# A helical minibinder on a bacterial cold shock domain

A phenylalanine lay exposed on the β-sheet of our target, a cold shock domain-containing protein from bacteria, with aromatic neighbors beside it and charged residues around the rim. Such domains typically bind single-stranded nucleic acids.

The target sequence: MATGTIKKLVGDRGFGFIQTEDGSDIFFHRSQVEGDAFDTLREGQTVSYEKGTDPRRGKPQAEKVSPA

The starting binder: SKEEEKLFNKQIKELESLIKELRSLKGVDAEAKIDLKIHADMVEFFRETKEIDLFRSQYEKIRDELIDNIKIAKEKENQ

Modelled complex:
């Protein structure tokens, strides 16, 4: 479980980017936002998330994104 | 800067070329098609908005996945 700040939301395309505590950016898709809550998210908002890596592909992205 | 903008434009065109190549291949599985659509949407977003700093943080991940998926799709065409 990690905490970050929404840096950019691209609502018309259904994705966004979280700035992590170390200052890097992690991508998330709306399908990874819990409770159908993507449309409630705002830039600058603090969120909780998990770093997900698909073992087959090894690509990091944010999963289980929710308001903190 | 002009130097950052030139690199950005070059990298955007590189990613667009990889996306076009992947779309032309028959061996792209369903998961890779979903990723392809997401990456195409991301590249269009970056091209339209010129979010250069954010793009730089994402470029290598997008490029590497597109290259990997092209490789996988080409291998499947030979089966």
């Amino acid at each position: 479980m990690a905490t970050g700040t929404i840096k950019k939301l691209v609502g018309d395309r259904g994705f966004g980017f979280i700035q992590t505590e170390d200052g890097s950016d992690i991508f998330f898709h709306r399908s990874q936002v819990e409770g159908d809550a993507f449309d409630t998210l705002r830039e600058g908002q603090t969120v909780s998330y998990e770093k997900g890596t698909d073992p087959r592909r090894g690509k990091p992205q944010a999963e289980k994104v929710s308001p903190a | 800067s002009k130097e950052e903008e030139k690199l950005f434009n070059k990298q955007i065109k590189e990613l667009e070329s990889l996306i076009k190549e992947l779309r032309s291949l028959k061996g792209v599985d369903a998961e890779a098609k979903i990723d392809l659509k997401i990456h195409a949407d991301m590249v269009e977003f970056f091209r339209e908005t010129k979010e250069i700093d954010l793009f730089r943080s994402q470029y290598e991940k997008i490029r590497d996945e597109l290259i990997d998926n092209i490789k996988i799709a080409k291998e499947k065409e030979n089966q």

Nothing here was measured: the structures were predicted, and each effect came from comparing modelled interfaces.

The binder's second helix laid Ile38, Met42, Phe45 and Phe46 across the target's sheet, while its third brought Leu54, Ser57 and Gln58 up to target Asp25. Each mutant was compared with the parent sequence, the best design up to that point.

## The aromatic face and its edge

When we put Met42→Arg, Phe45→Met and Gln58→Asn into the binder, predicted affinity fell sharply. The mutant could not be placed on the target with confidence. Met42 had covered the target's Phe15, Phe17 and Phe27, Phe45 had reached Lys8, Val10 and Phe15, and Gln58 had hydrogen-bonded to the Asp25 backbone. A charge on that greasy surface may have been costly, but any of the swaps could have contributed.

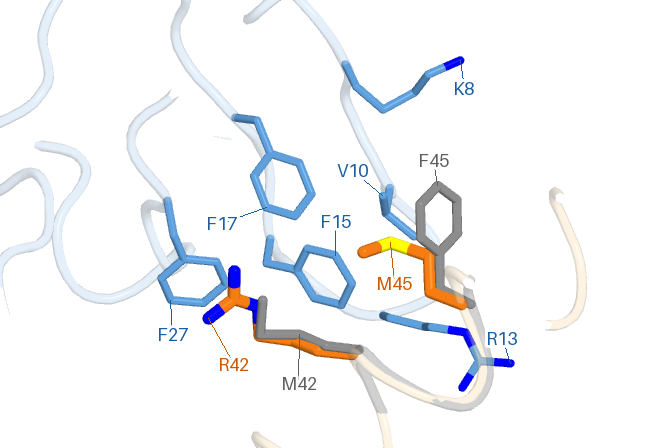
Phe45→Met and Met42→Arg, laid onto the parent's pose near target Val10, Phe15, Phe17 and Phe27, with old side chains gray, new ones orange and target residues blue. Only one of the repeated predictions is pictured each time, with dashes for its possible hydrogen bonds; the discussion ignores those that don't recur across predictions.

Modelled affinity after Phe45→Leu, Glu48→Asp and Glu65→Ala was reduced. Leucine kept the target's Val10 and Phe15 but no longer reached Lys8. The shorter Asp48 lost the salt bridge to target Arg13, and Ala65 gave up the one to Arg57. New contacts with Gly58 and Lys59 apparently did not compensate.

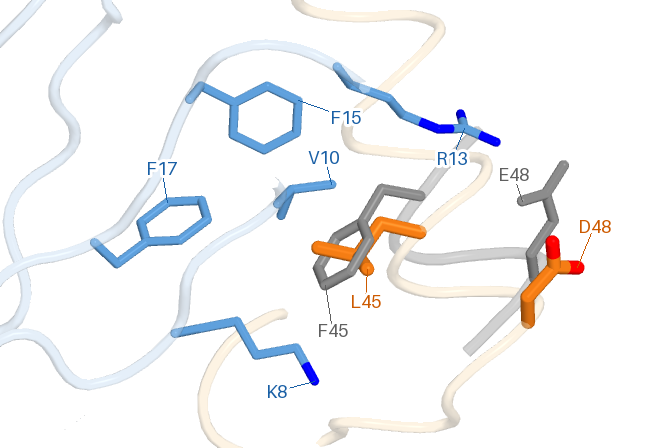
Phe45→Leu and Glu48→Asp, with target Lys8, Val10, Arg13 and Phe15.

Per the model, binding after Phe45→Glu and Glu65→Asp moved downward. Glu45 formed salt bridges with the target's Lys8 and Arg13, but sat near the like-charged Asp12 and against nonpolar Val10 and Phe15. Asp65 traded target Arg57 for a backbone hydrogen bond to Gly58. The ion pairs may not have repaid the loss of a ring.

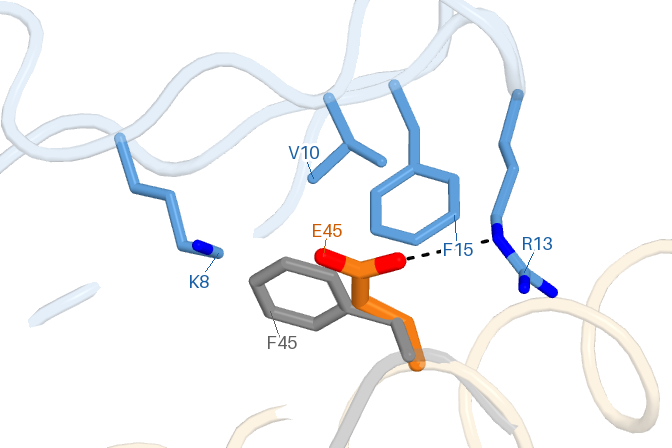
Phe45→Glu, with target Lys8, Val10, Arg13 and Phe15.

After Glu31→Tyr and Phe45→Val, the binder was expected to bind more loosely. Tyr31 leaned on the target's Arg56, escaping repulsion from Asp54 but surrendering salt bridges to Arg56 and Arg57. The small Val45 touched Val10 and Arg13 while letting go of Lys8 and Phe15.

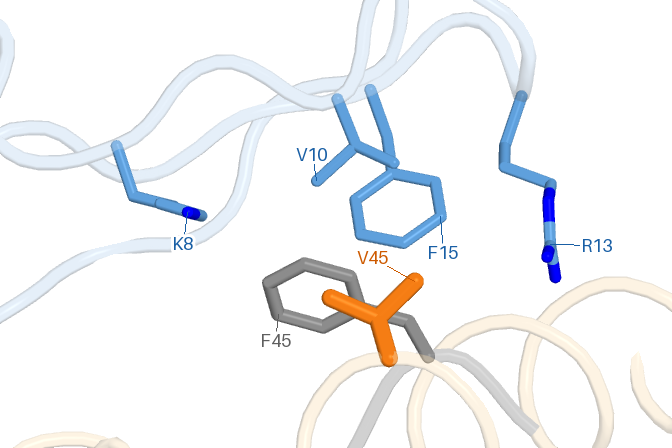
Phe45→Val, with target Lys8, Val10, Arg13 and Phe15.

Next came Glu51→Tyr with Gln58→Tyr: a large predicted regression from the parent sequence. Tyr51 rested against the target's Lys8 where glutamate had made a salt bridge. Tyr58 kept the glutamine's partners, Phe17 and Asp25, and added Ile26 and a backbone hydrogen bond to Phe27. These contacts did not explain so large a drop.

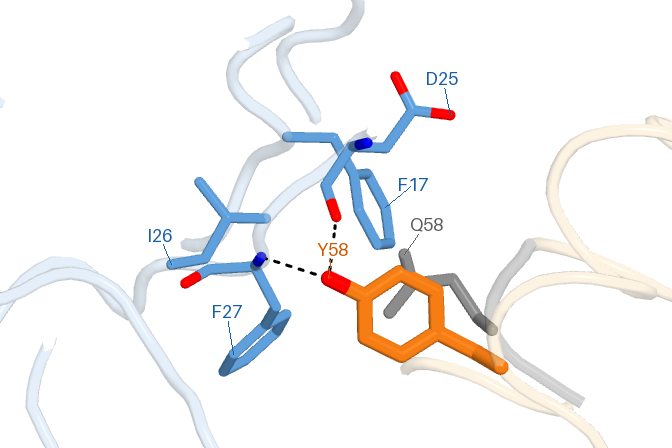
Gln58→Tyr, with target Phe17, Asp25, Ile26 and Phe27.

With Phe45→Trp and Glu51→Met in the binder, predicted affinity rose. Tryptophan retained the target's Lys8, Val10 and Phe15 and extended to Arg13 and Phe17. Met51 only grazed Lys8, so that salt bridge was gone. The broad indole, suited to both aromatic rings and long basic side chains, was the likelier contributor. Both swaps entered the parent sequence.

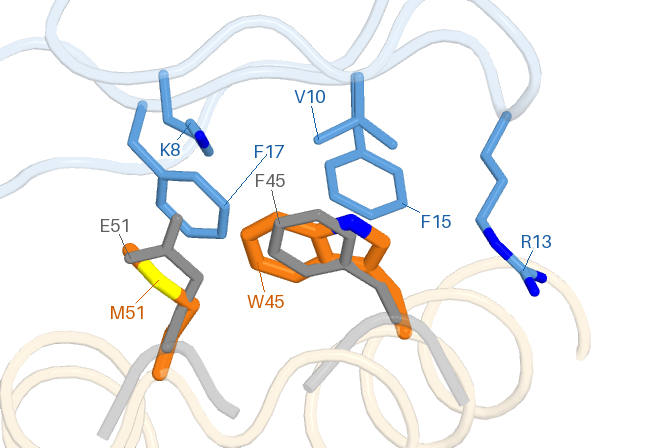
Phe45→Trp and Glu51→Met, with target Lys8, Val10, Arg13, Phe15 and Phe17.

## The center of the sheet and the segment around Arg57

Computed affinity after Met42→Val and Lys61→Asn was improved. Valine stayed on the target's Phe15 and Phe27 and released Phe17, which binder Trp45 also covered. Position 61 moved from touching target Gln61 to hydrogen-bonding with the Lys59 backbone. A compact residue may have fitted well beside the tryptophan, and shedding a lysine may have helped near this basic segment. We carried both forward.

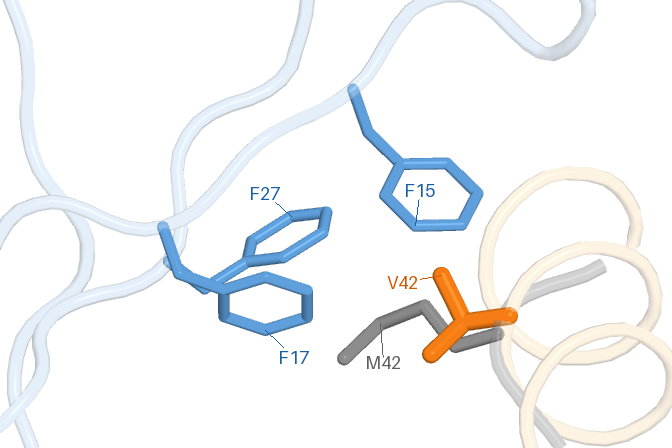
Met42→Val, with target Phe15, Phe17 and Phe27.

In the model, Val42→Ala with Asp68→Met moved binding downward. Alanine held the target's Phe15 but lost Phe27, while Met68 settled against Arg56, which aspartate had only brushed. A lone methyl group was probably too little to fill the center.

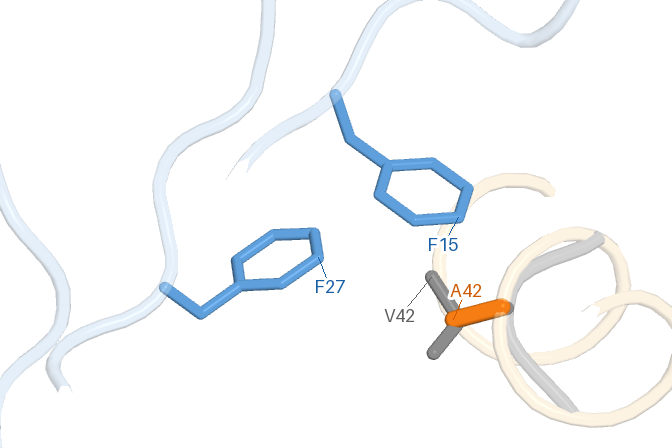
Val42→Ala, with target Phe15 and Phe27.

After His39→Gln, Asp64→Ser and Glu65→Phe, the binder was predicted to bind more tightly. Gln39, like the histidine, only skimmed the target, and Ser64 lost a faint contact with Gly58. Phe65 exchanged a salt bridge to target Arg57 and a hydrogen bond to Gln61 for nonpolar contact along Arg57 and Gly58. Binder Asn69 also gained a hydrogen bond to the Arg56 backbone. A flat ring plausibly suited an arginine next to a glycine, though its share was not isolated. All three swaps joined the parent sequence.

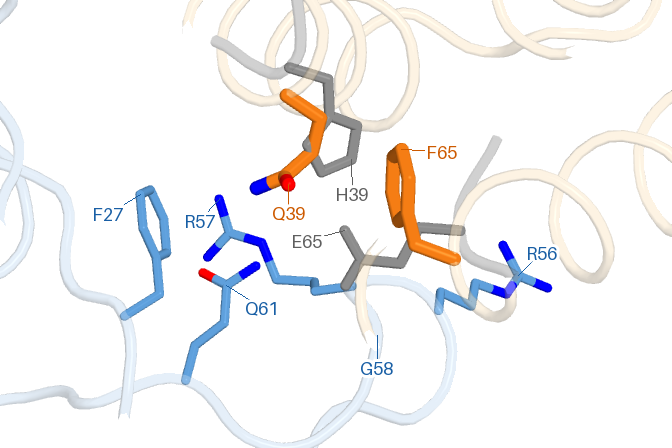
Glu65→Phe and His39→Gln, with target Phe27, Arg57, Gly58 and Gln61.

Then came Gln39→His with Trp45→His: a steep computed regression. Position 39 stayed marginal, now near the target's Arg57 and Gly58. His45 kept Val10, Arg13 and Phe15 but lost Lys8 and Phe17, suggesting that a small polar ring could not stand in for the indole.

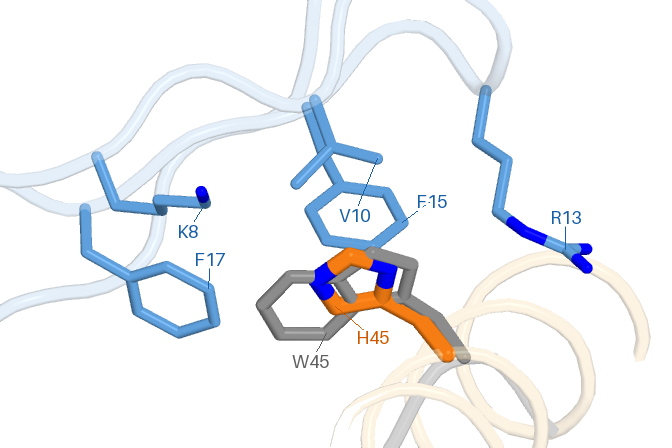
Trp45→His, with target Lys8, Val10, Arg13, Phe15 and Phe17.

## The charged rim

When we introduced Asp35→Ser, Glu44→Asp and Glu48→Lys, predicted affinity roughly held. Ser35 abandoned the salt bridge to the target's Arg57. Asp44 preserved its pairing with Arg13, while Lys48 replaced attraction to that arginine with repulsion. Perhaps these rim pairs contributed little, or a new hydrogen bond from the binder's Asp41 backbone to Arg13 offset the losses. The parent sequence stayed.

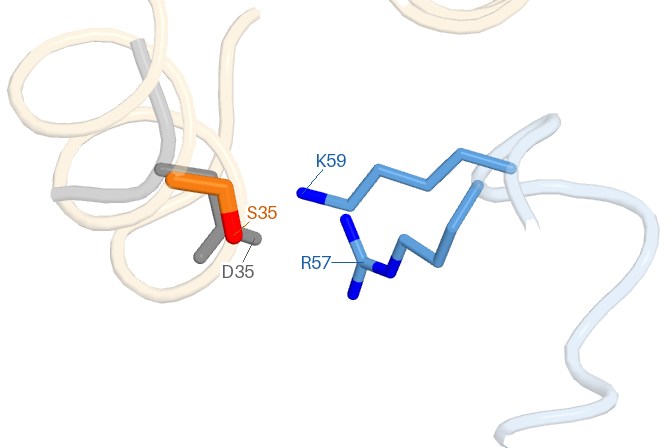
Asp35→Ser, with target Arg57 and Lys59.

Expected affinity after Glu48→Lys and Leu54→Val was reduced. Lys48 again faced the target's Arg13. Leucine had spanned Lys8, Phe17 and Asp25, whereas valine reached only Phe17. Since the previous mutant had tolerated Lys48, the shortened residue 54 was the stronger suspect.

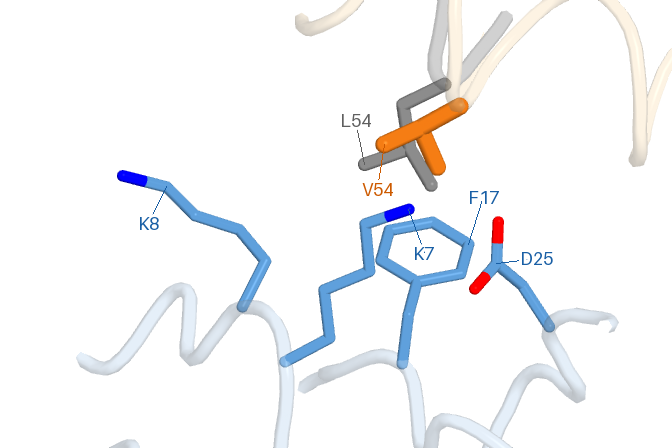
Leu54→Val, with target Lys7, Lys8, Phe17 and Asp25.

## The strand from Asp25 to His29

By the model's account, binding after Val42→Trp and Gln58→Trp moved far downward. No reliable bound arrangement emerged. Valine had nestled against the target's Phe15 and Phe27, and glutamine against Phe17 and the Asp25 backbone. Two indoles there may have crowded the helices off the sheet.

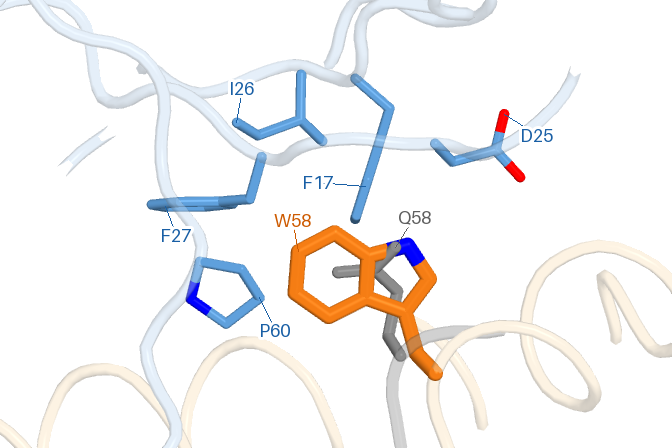
Gln58→Trp, with target Phe17, Asp25, Ile26 and Phe27.

After Ile38→Lys and Glu48→Tyr, the model expected a looser grip. Lys38 kept the target's His29 and hydrogen-bonded to Ser31, but left Phe27, which isoleucine had covered. Tyr48 found no lasting partner in place of Arg13. The polar gain probably did not make up for the lost hydrophobic contact.

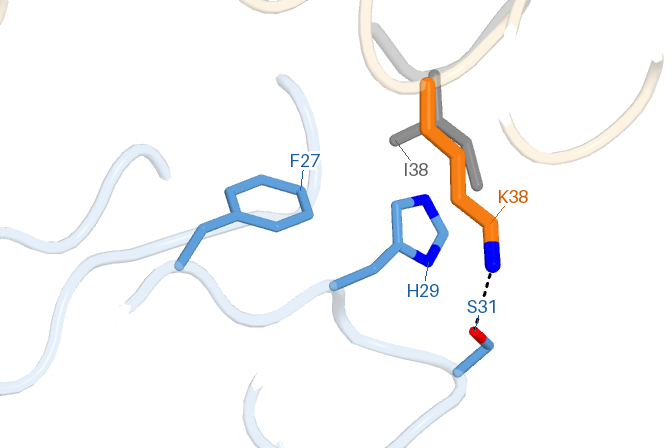
Ile38→Lys, with target Phe27, His29 and Ser31.

Next was Gln39→Glu with Ser57→Leu: a predicted regression from the parent sequence. The previously marginal position 39 gained a salt bridge to the target's Lys59. Leu57 still touched Asp25 but could not supply serine's hydrogen bond, and binder Asn69 lost its bond to Arg56. Setting a greasy side chain against a carboxylate may have outweighed the new ion pair.

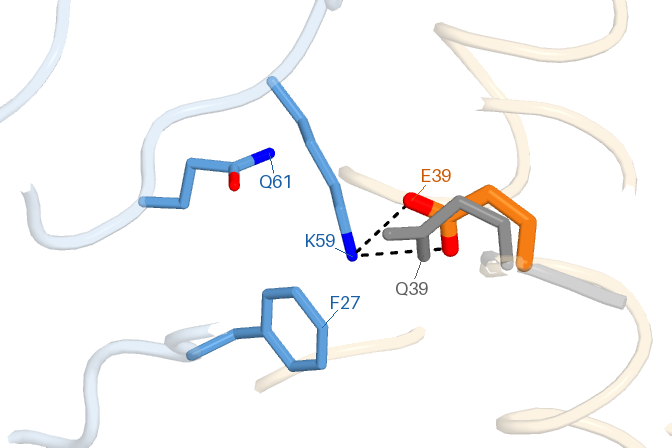
Gln39→Glu, with target Phe27, Lys59 and Gln61.

When Asp35→Tyr and Ile38→Leu went into the binder, modelled affinity fell. Tyr35 left the target's Arg57 for Gly58 and Lys59. Leu38 kept Phe27 and His29 and added Pro60. The contacts gave no clear cause, since an earlier mutant had lost the Asp35 salt bridge without an overall penalty.

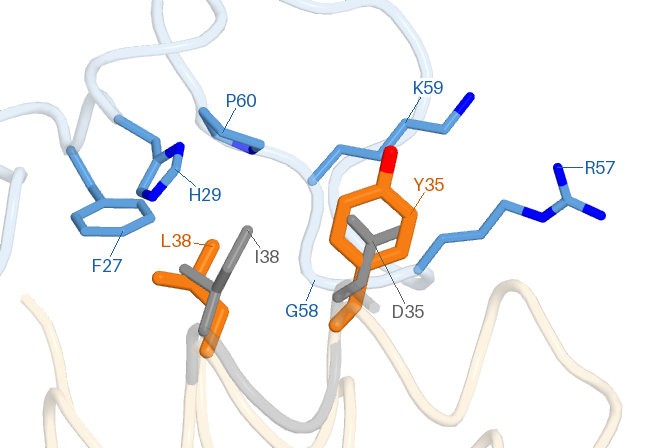
Ile38→Leu and Asp35→Tyr, with target Phe27, His29, Arg57, Lys59 and Pro60.

## What this target asks of a binder

The best design carried Gln39, Val42, Trp45, Met51, Asn61, Ser64 and Phe65. It had a confidently modelled interface and was predicted to bind far better than the starting binder.

Its sequence: SKEEEKLFNKQIKELESLIKELRSLKGVDAEAKIDLKIQADVVEWFRETKMIDLFRSQYENIRSFLIDNIKIAKEKENQ

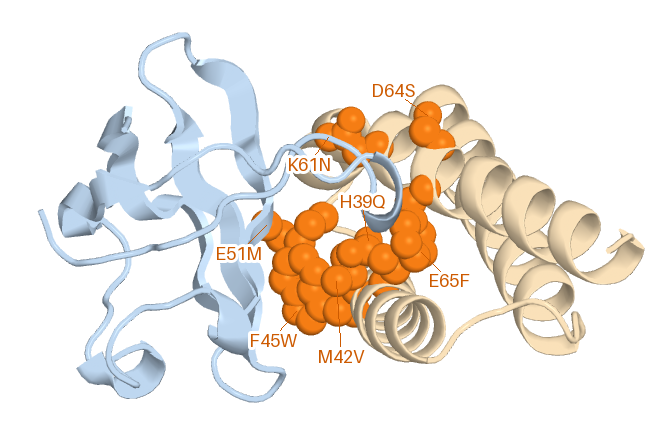
The final complex, with the target pale blue, the binder pale orange and side chains that differ from the start shown as orange spheres.

Because swaps always came in groups, these preferences remain inferences. The predictions favored nonpolar cover for the target's Phe15, Phe17 and Phe27: a broad aromatic at binder position 45, a compact hydrophobe such as valine at 42, and Ile38, Phe46 and Leu54 around them. At target Asp25 they favored polar partners, with Ser57 and Gln58 supplying hydrogen bonds. Along target Arg57 and Gly58 they favored a phenyl ring at 65, supported by Asn61 and Asn69. Acidic residues at 35, 44 and 48 complemented the target's arginines, but appeared more negotiable.

The predictions disfavored mutants with small or charged residues at 45, with alanine, arginine or tryptophan at 42, with a shortened 54, or with Ile38, Ser57 or Gln58 replaced. Above all, they argued against giving up cover on the aromatic face for extra polar contacts at the rim.